A tyrosine on one strand of the target, an AtuA-like ferredoxin-fold domain-containing protein, offers a binder both an aromatic ring to lean against and a backbone to hydrogen-bond with. Here a nanobody is mutated against the surrounding site, each time starting from the best version so far, the working design.

Target: MGATLRVADIAHGRSGDKGDICNVGIVAYDRAGYELLCRELTEEKVAAHFGDLVRGAVTRYELPGIISLNFVLTGALDGGGTQSLRSDHLGKTMYAWLLRMELPDDPGVTRYPSGPEAEVRA

Starting nanobody: QVQLVESGGGLVQAGGSLRLSCAASGYIDSLLFMGWYRQAPGKERELVAGINIFVDYTYYADSVKGRFTISRDNAKNTVYLQMNSLKPEDTAVYYCAALLLRSGNQYYWGQGTQVTVSS

Every structure and binding verdict here comes from computation rather than experiment. Numbering runs sequentially along each chain, not by an antibody scheme, and mutations are always in the binder.

## Design 1: Ile28Thr/Tyr57Glu

Problem: Ile28 in CDR1 has no steady target contact, while Tyr57 in CDR2 rests on target Val27. If Ile28Thr/Tyr57Glu were made, would predicted binding suffer?

Solution: No, it would hold about steady, and the working design stays as it is. Glu57 forms a salt bridge with target Arg14, and binder Tyr59 takes over the contact with Val27. These gains may offset the lost ring.

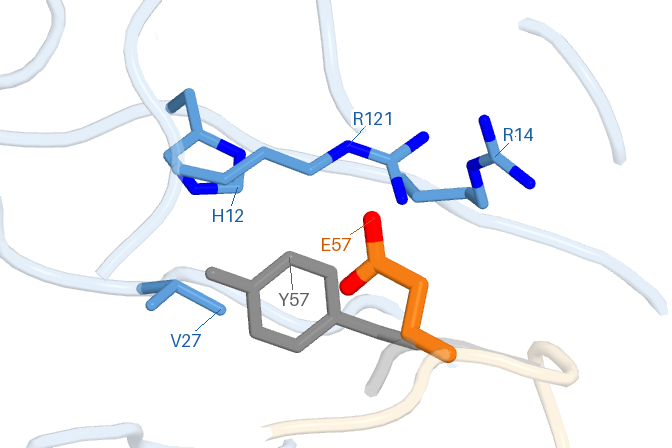
Tyr57Glu, with the old side chain gray, the new one orange, and target residues including His12, Arg14 and Val27 blue. Here and below, any dashes link polar atoms that lie close in one sampled model; the text counts only contacts that most of the models share.

## Design 2: Tyr57Lys

Problem: True or false: Tyr57Lys, which replaces the same ring on target Val27 with a positive charge, would favor predicted binding.

Solution: False; it is predicted to disfavor binding, and no reliable pose emerges. Lysine probably gives up the ring's packing without compensation, since target Arg14, which can attract a glutamate, would repel it.

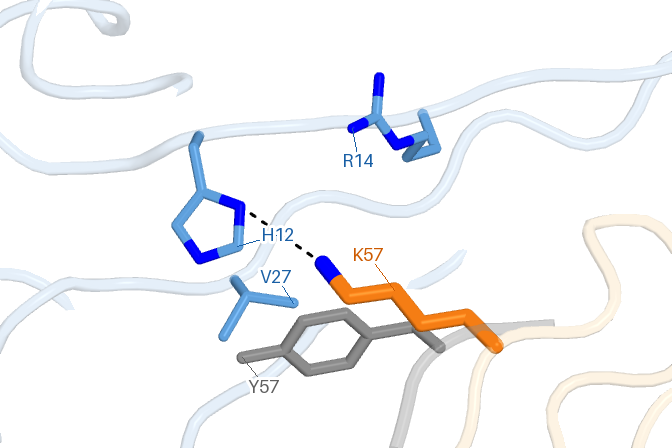
Tyr57Lys beside target His12, Arg14 and Val27.

## Design 3: Phe33Met/Leu101Trp

Problem: Phe33 in CDR1 lies against target Leu63 and Ile66. Leu101 in CDR3 touches target Tyr61 and Val72, and its backbone hydrogen-bonds to Tyr61. Assess whether Phe33Met/Leu101Trp damages modelled binding.

Solution: It does; modelled binding suffers, and the binder's placement becomes uncertain. Methionine may fill the ring's space poorly, or tryptophan may be too bulky, but the two effects cannot be separated.

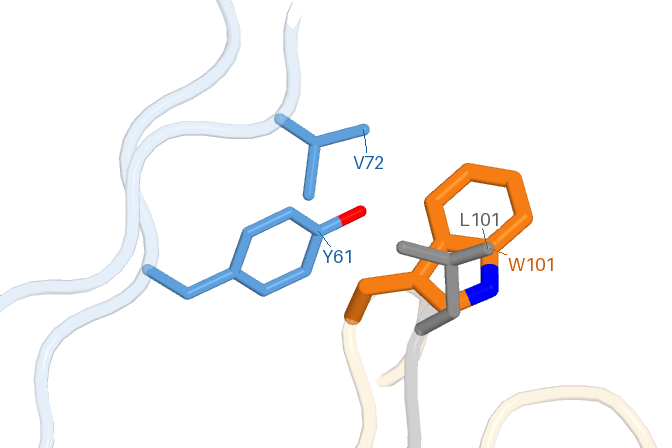
Leu101Trp laid onto the earlier design's pose, with target Tyr61 and Val72.

## Design 4: Phe33Ala/Val55Ile

Problem: Phe33 covers target Leu63 and Ile66, and Val55 in CDR2 leans on target Arg14. If Phe33Ala/Val55Ile were made, would predicted binding suffer?

Solution: Yes, it would, leaving no dependable pose to inspect. Stripping a ring from a hydrophobic patch seems a likelier cause than adding a carbon to valine, though neither mutation is tested alone.

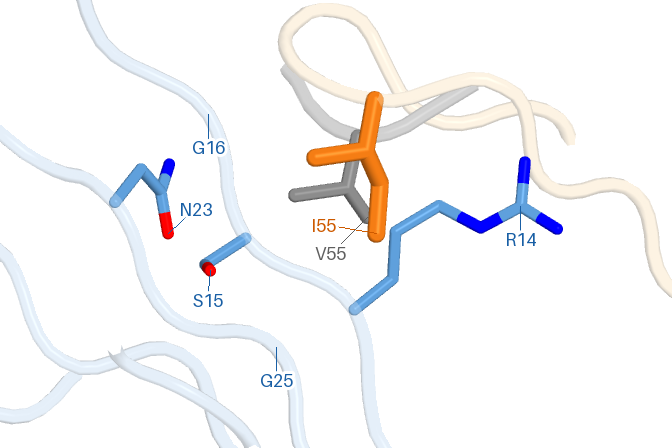
Val55Ile overlaid on the earlier design's pose, near target Arg14, Ser15 and Asn23.

## Design 5: Val55Asn/Tyr107Arg

Problem: Val55 touches target Arg14, and Tyr107 in CDR3 hydrogen-bonds to the backbone of target Glu62. True or false: Val55Asn/Tyr107Arg would favor computed binding.

Solution: False; computed binding weakens, and the new contacts are unclear. Asparagine puts a polar group where a nonpolar one packed, and arginine may not reproduce tyrosine's hydrogen bond. Either could be responsible.

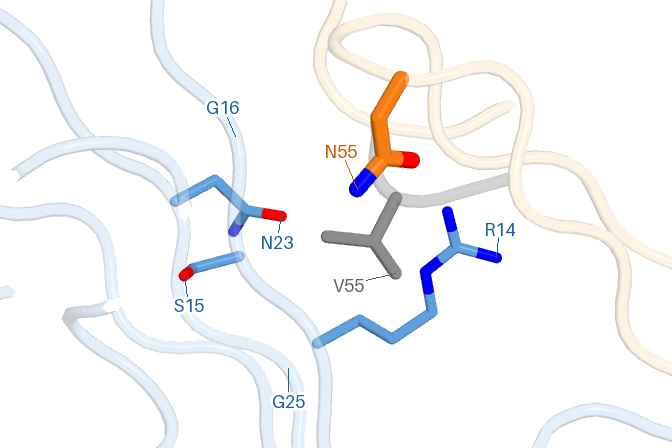
Val55Asn with target Arg14, Ser15, Gly16, Asn23 and Gly25.

## Design 6: Leu99Thr/Gly104Ile

Problem: In CDR3, Leu99 presses against target Tyr61, which Gly104 only grazes. Assess whether Leu99Thr/Gly104Ile damages predicted binding.

Solution: It does; predicted binding suffers, with no clear binding arrangement. Threonine offers the tyrosine less nonpolar surface, while isoleucine restricts a backbone that glycine leaves flexible. Lost packing, an altered loop or both could explain the result.

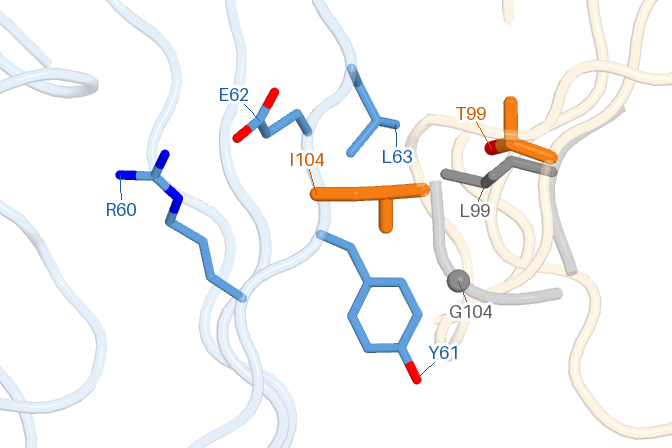
Leu99Thr/Gly104Ile laid onto the earlier design's pose, alongside target Arg60 through Leu63.

## Design 7: Asn52Ile

Problem: Asn52 in CDR2 touches target Leu63 and hydrogen-bonds to target Asn70. If Asn52Ile were made, would predicted binding suffer?

Solution: No, it would actually improve, and this becomes the working design. Ile52 nestles against target Leu63, Ile66 and Asn70, and binder Val55 now reaches target Asn23. On this largely hydrophobic patch, nonpolar packing appears to be worth more than the hydrogen bond, perhaps because asparagine must shed water to sit there.

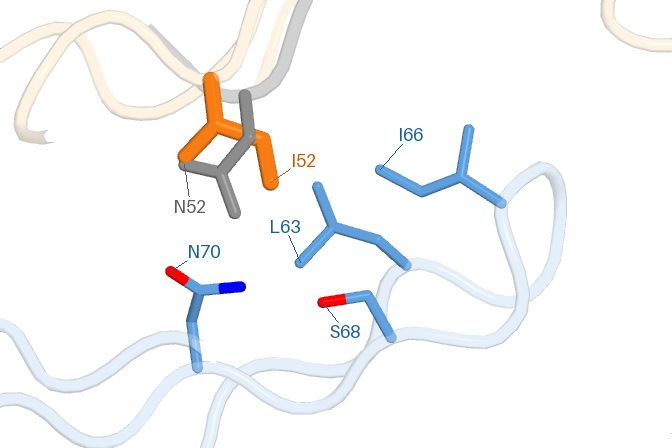
Asn52Ile among target Leu63, Ile66, Ser68 and Asn70.

## Design 8: Tyr57Val

Problem: Tyr57 now spans target His12, Arg14 and Val27. True or false: relative to the working design, Tyr57Val would favor modelled binding.

Solution: False; modelled binding falls sharply, and the pose is uncertain. Valine is probably too short to cover tyrosine's surface, and unlike glutamate it has no salt bridge to offer in exchange.

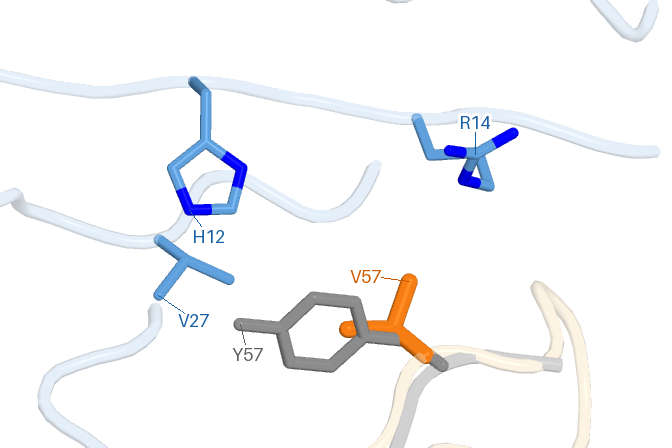
Tyr57Val facing target His12, Arg14 and Val27.

## Design 9: Asn105Ile

Problem: Asn105 in CDR3 hydrogen-bonds to the backbone of target Arg60 and Glu62. Assess whether Asn105Ile damages predicted binding.

Solution: It does; predicted binding suffers badly, and the binder cannot be placed reliably. The swap that helps at position 52 meets different chemistry here. Isoleucine's side chain cannot hydrogen-bond to the target's polar backbone, so CDR3 likely loses an anchor.

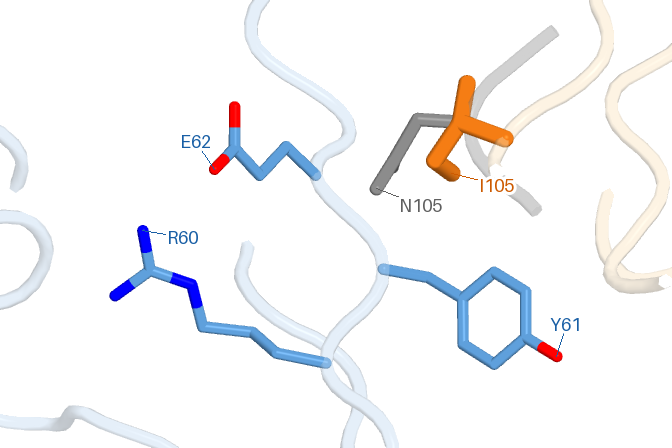
Asn105Ile overlaid on the earlier design's pose, with target Arg60, Tyr61 and Glu62.

## Design 10: Ile52Arg

Problem: Ile52 sits against target Leu63, Ile66 and Asn70. If Ile52Arg were made, would computed binding suffer?

Solution: Yes, severely, and no trustworthy pose remains. A spot that accepts asparagine and prefers isoleucine probably cannot bury a long, charged side chain, especially with target Arg14 nearby.

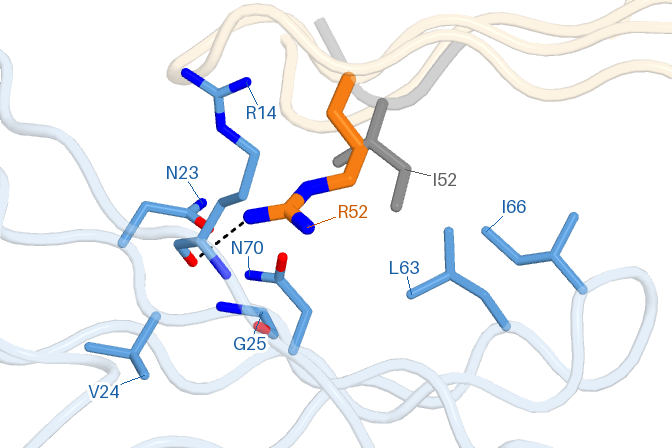
Ile52Arg amid target residues including Arg14, Leu63, Ile66 and Asn70.

## Design 11: Val55Phe/Leu101Ile

Problem: Val55 contacts target Arg14, Ser15 and Asn23, with a backbone hydrogen bond to Arg14. Leu101 holds target Tyr61 through packing and a backbone hydrogen bond. True or false: Val55Phe/Leu101Ile would favor predicted binding.

Solution: True, and both mutations join the working design. Phe55 keeps the interactions with Arg14 and Ser15 and reaches target Gly25 in place of Asn23. Ile101 trades Tyr61 for target Val72. A flat ring may fill the space above a glycine well, although either mutation could supply the gain.

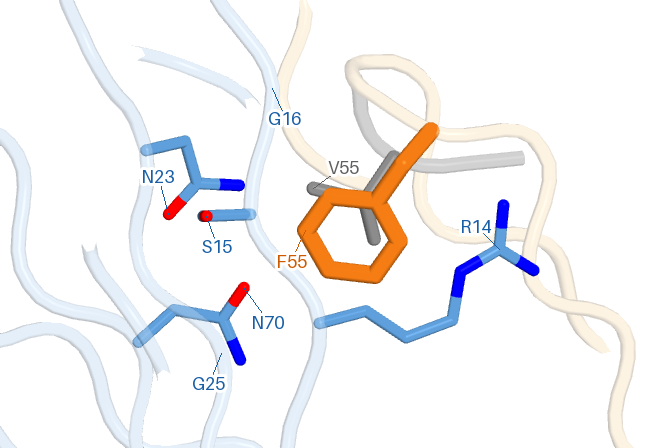
Val55Phe near target Arg14, Ser15, Asn23 and Gly25.

## Design 12: Leu31Ile/Arg102Gly

Problem: Leu31 in CDR1 makes no lasting target contact, and Arg102 in CDR3 just brushes target Tyr61. Assess whether Leu31Ile/Arg102Gly damages modelled binding.

Solution: It doesn't; modelled binding improves, and the pair is carried forward. Ile31 still has no steady partner, but the backbone of Gly102 hydrogen-bonds to Tyr61. Binder Leu32 gains contact with target Asn23, and binder Leu99 with target Leu63, while binder Asn105 loses its bond to target Arg60. Glycine may let CDR3 settle against the strand, though an indirect contribution from Ile31 remains possible.

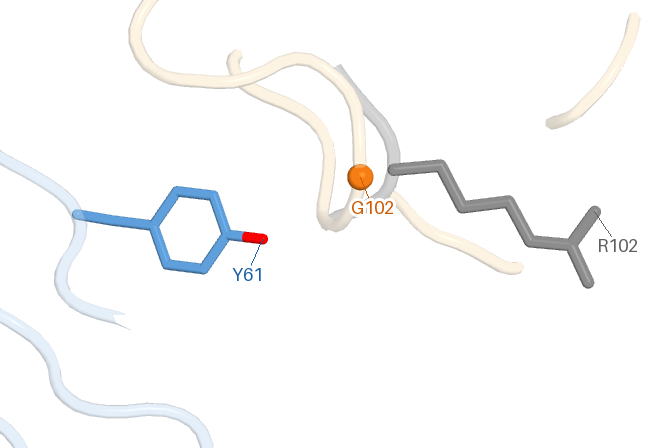
Arg102Gly next to target Tyr61.

## Design 13: Phe33Leu/Asn105Asp

Problem: Phe33 rests on target Leu63, while Asn105 touches target Glu62 and hydrogen-bonds to its backbone. If Phe33Leu/Asn105Asp were made, would predicted binding suffer?

Solution: Yes, greatly. Leu33 still meets Leu63, but Asp105 has no stable contact. Binder Ile52 loses target Leu63 and Ile66, and binder Leu32 shifts from target Asn23 to Asn70. Aspartate lacks asparagine's hydrogen-bond donor and may be repelled by Glu62, but this pair cannot show how much that matters.

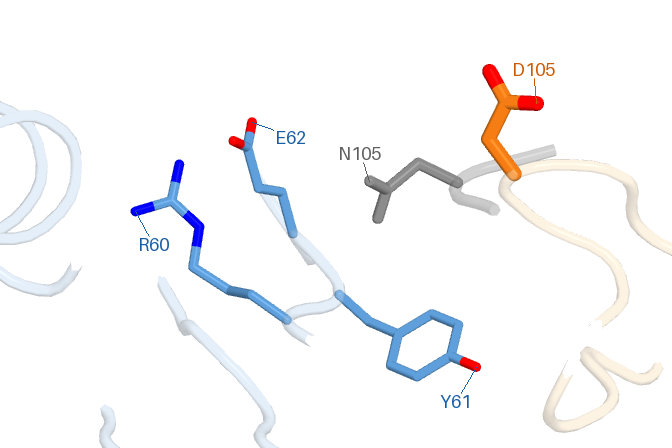
Asn105Asp beside target Arg60, Tyr61 and Glu62.

## Design 14: Gly104Lys

Problem: Gly104 makes only glancing contact with target Tyr61. True or false: Gly104Lys would favor computed binding.

Solution: False; computed binding is essentially unaffected, and the working design keeps glycine. Lys104 finds no steady partner and probably faces solvent. Glycine thus seems dispensable here, which casts suspicion on Leu99Thr in design 6, although branched isoleucine could strain the loop more than lysine does.

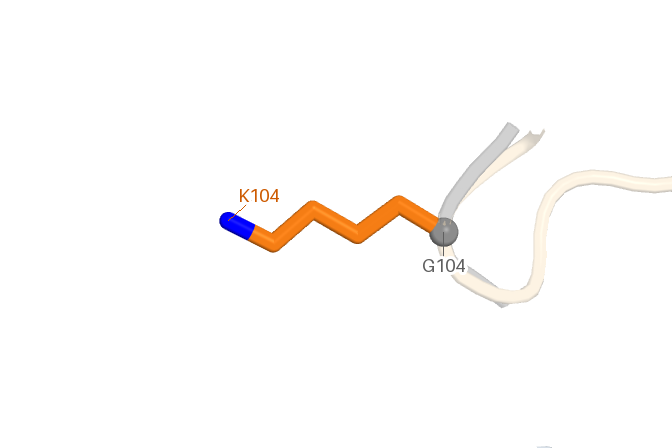
Gly104Lys, with no target residue close enough to draw.

## Design 15: Phe33Leu

Problem: Phe33 lies against target Leu63. Assess whether Phe33Leu alone damages predicted binding.

Solution: It does; predicted binding suffers heavily. Leu33 keeps the contact, yet binder Ile52 again loses target Leu63 and Ile66, and binder Phe55 leaves target Gly25. The ring may therefore brace CDR2 against the target, which also fits the setbacks involving methionine and alanine. This mutation could account for design 13 by itself, so the cost of Asn105Asp remains unknown.

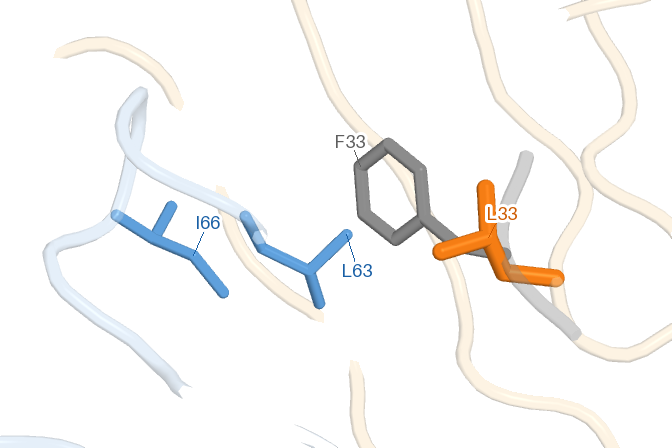
Phe33Leu with target Leu63 and Ile66.

## What the target wants

The best design overall is design 12, which carries Leu31Ile/Asn52Ile/Val55Phe/Leu101Ile/Arg102Gly. It is predicted to bind far better than the starting nanobody, and its interface is modelled with confidence.

Final nanobody: QVQLVESGGGLVQAGGSLRLSCAASGYIDSILFMGWYRQAPGKERELVAGIIIFFDYTYYADSVKGRFTISRDNAKNTVYLQMNSLKPEDTAVYYCAALLIGSGNQYYWGQGTQVTVSS

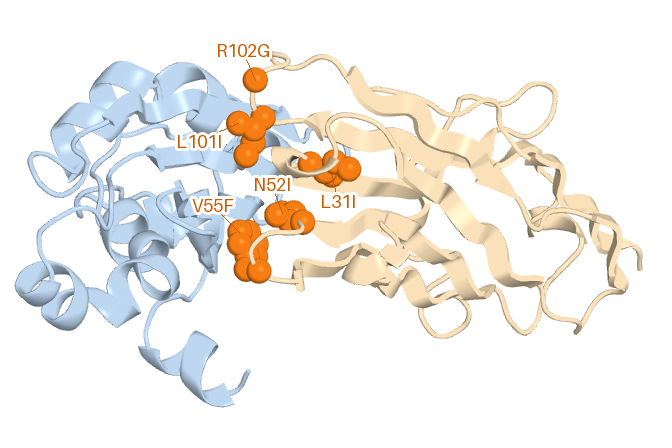
The whole final complex, with the target pale blue, the binder pale orange, and side chains that differ from the start as orange spheres.

The predictions favor a hydrophobic cover over target Leu63 and Ile66, with isoleucine at binder position 52 and phenylalanine at 33 apparently supporting it. Aromatic CDR2 residues extend that cover: Phe54 over target Asp17, Lys18, Ile21 and Asn23, Phe55 over target Arg14, Ser15, Asn23 and Gly25, and Tyr57 over target His12, Val27 and Ile66. Glutamate, paired with target Arg14, looks tolerable at 57 in the starting background.

Along the strand bearing target Tyr61, the predictions favor both packing and hydrogen bonds. In the final model, binder Leu99 and Ile101 touch the tyrosine, Gly102 bonds to it through the main chain, and Asn105 and Tyr107 bond to the backbone of target Glu62. Of these binder residues, only Asn105 is tested in isolation.

For predicted binding, the changes to avoid are removing the ring at 33, placing a positive charge at 52 or 57, shrinking 57 to a small nonpolar residue, and replacing the amide at 105 with a hydrophobic side chain.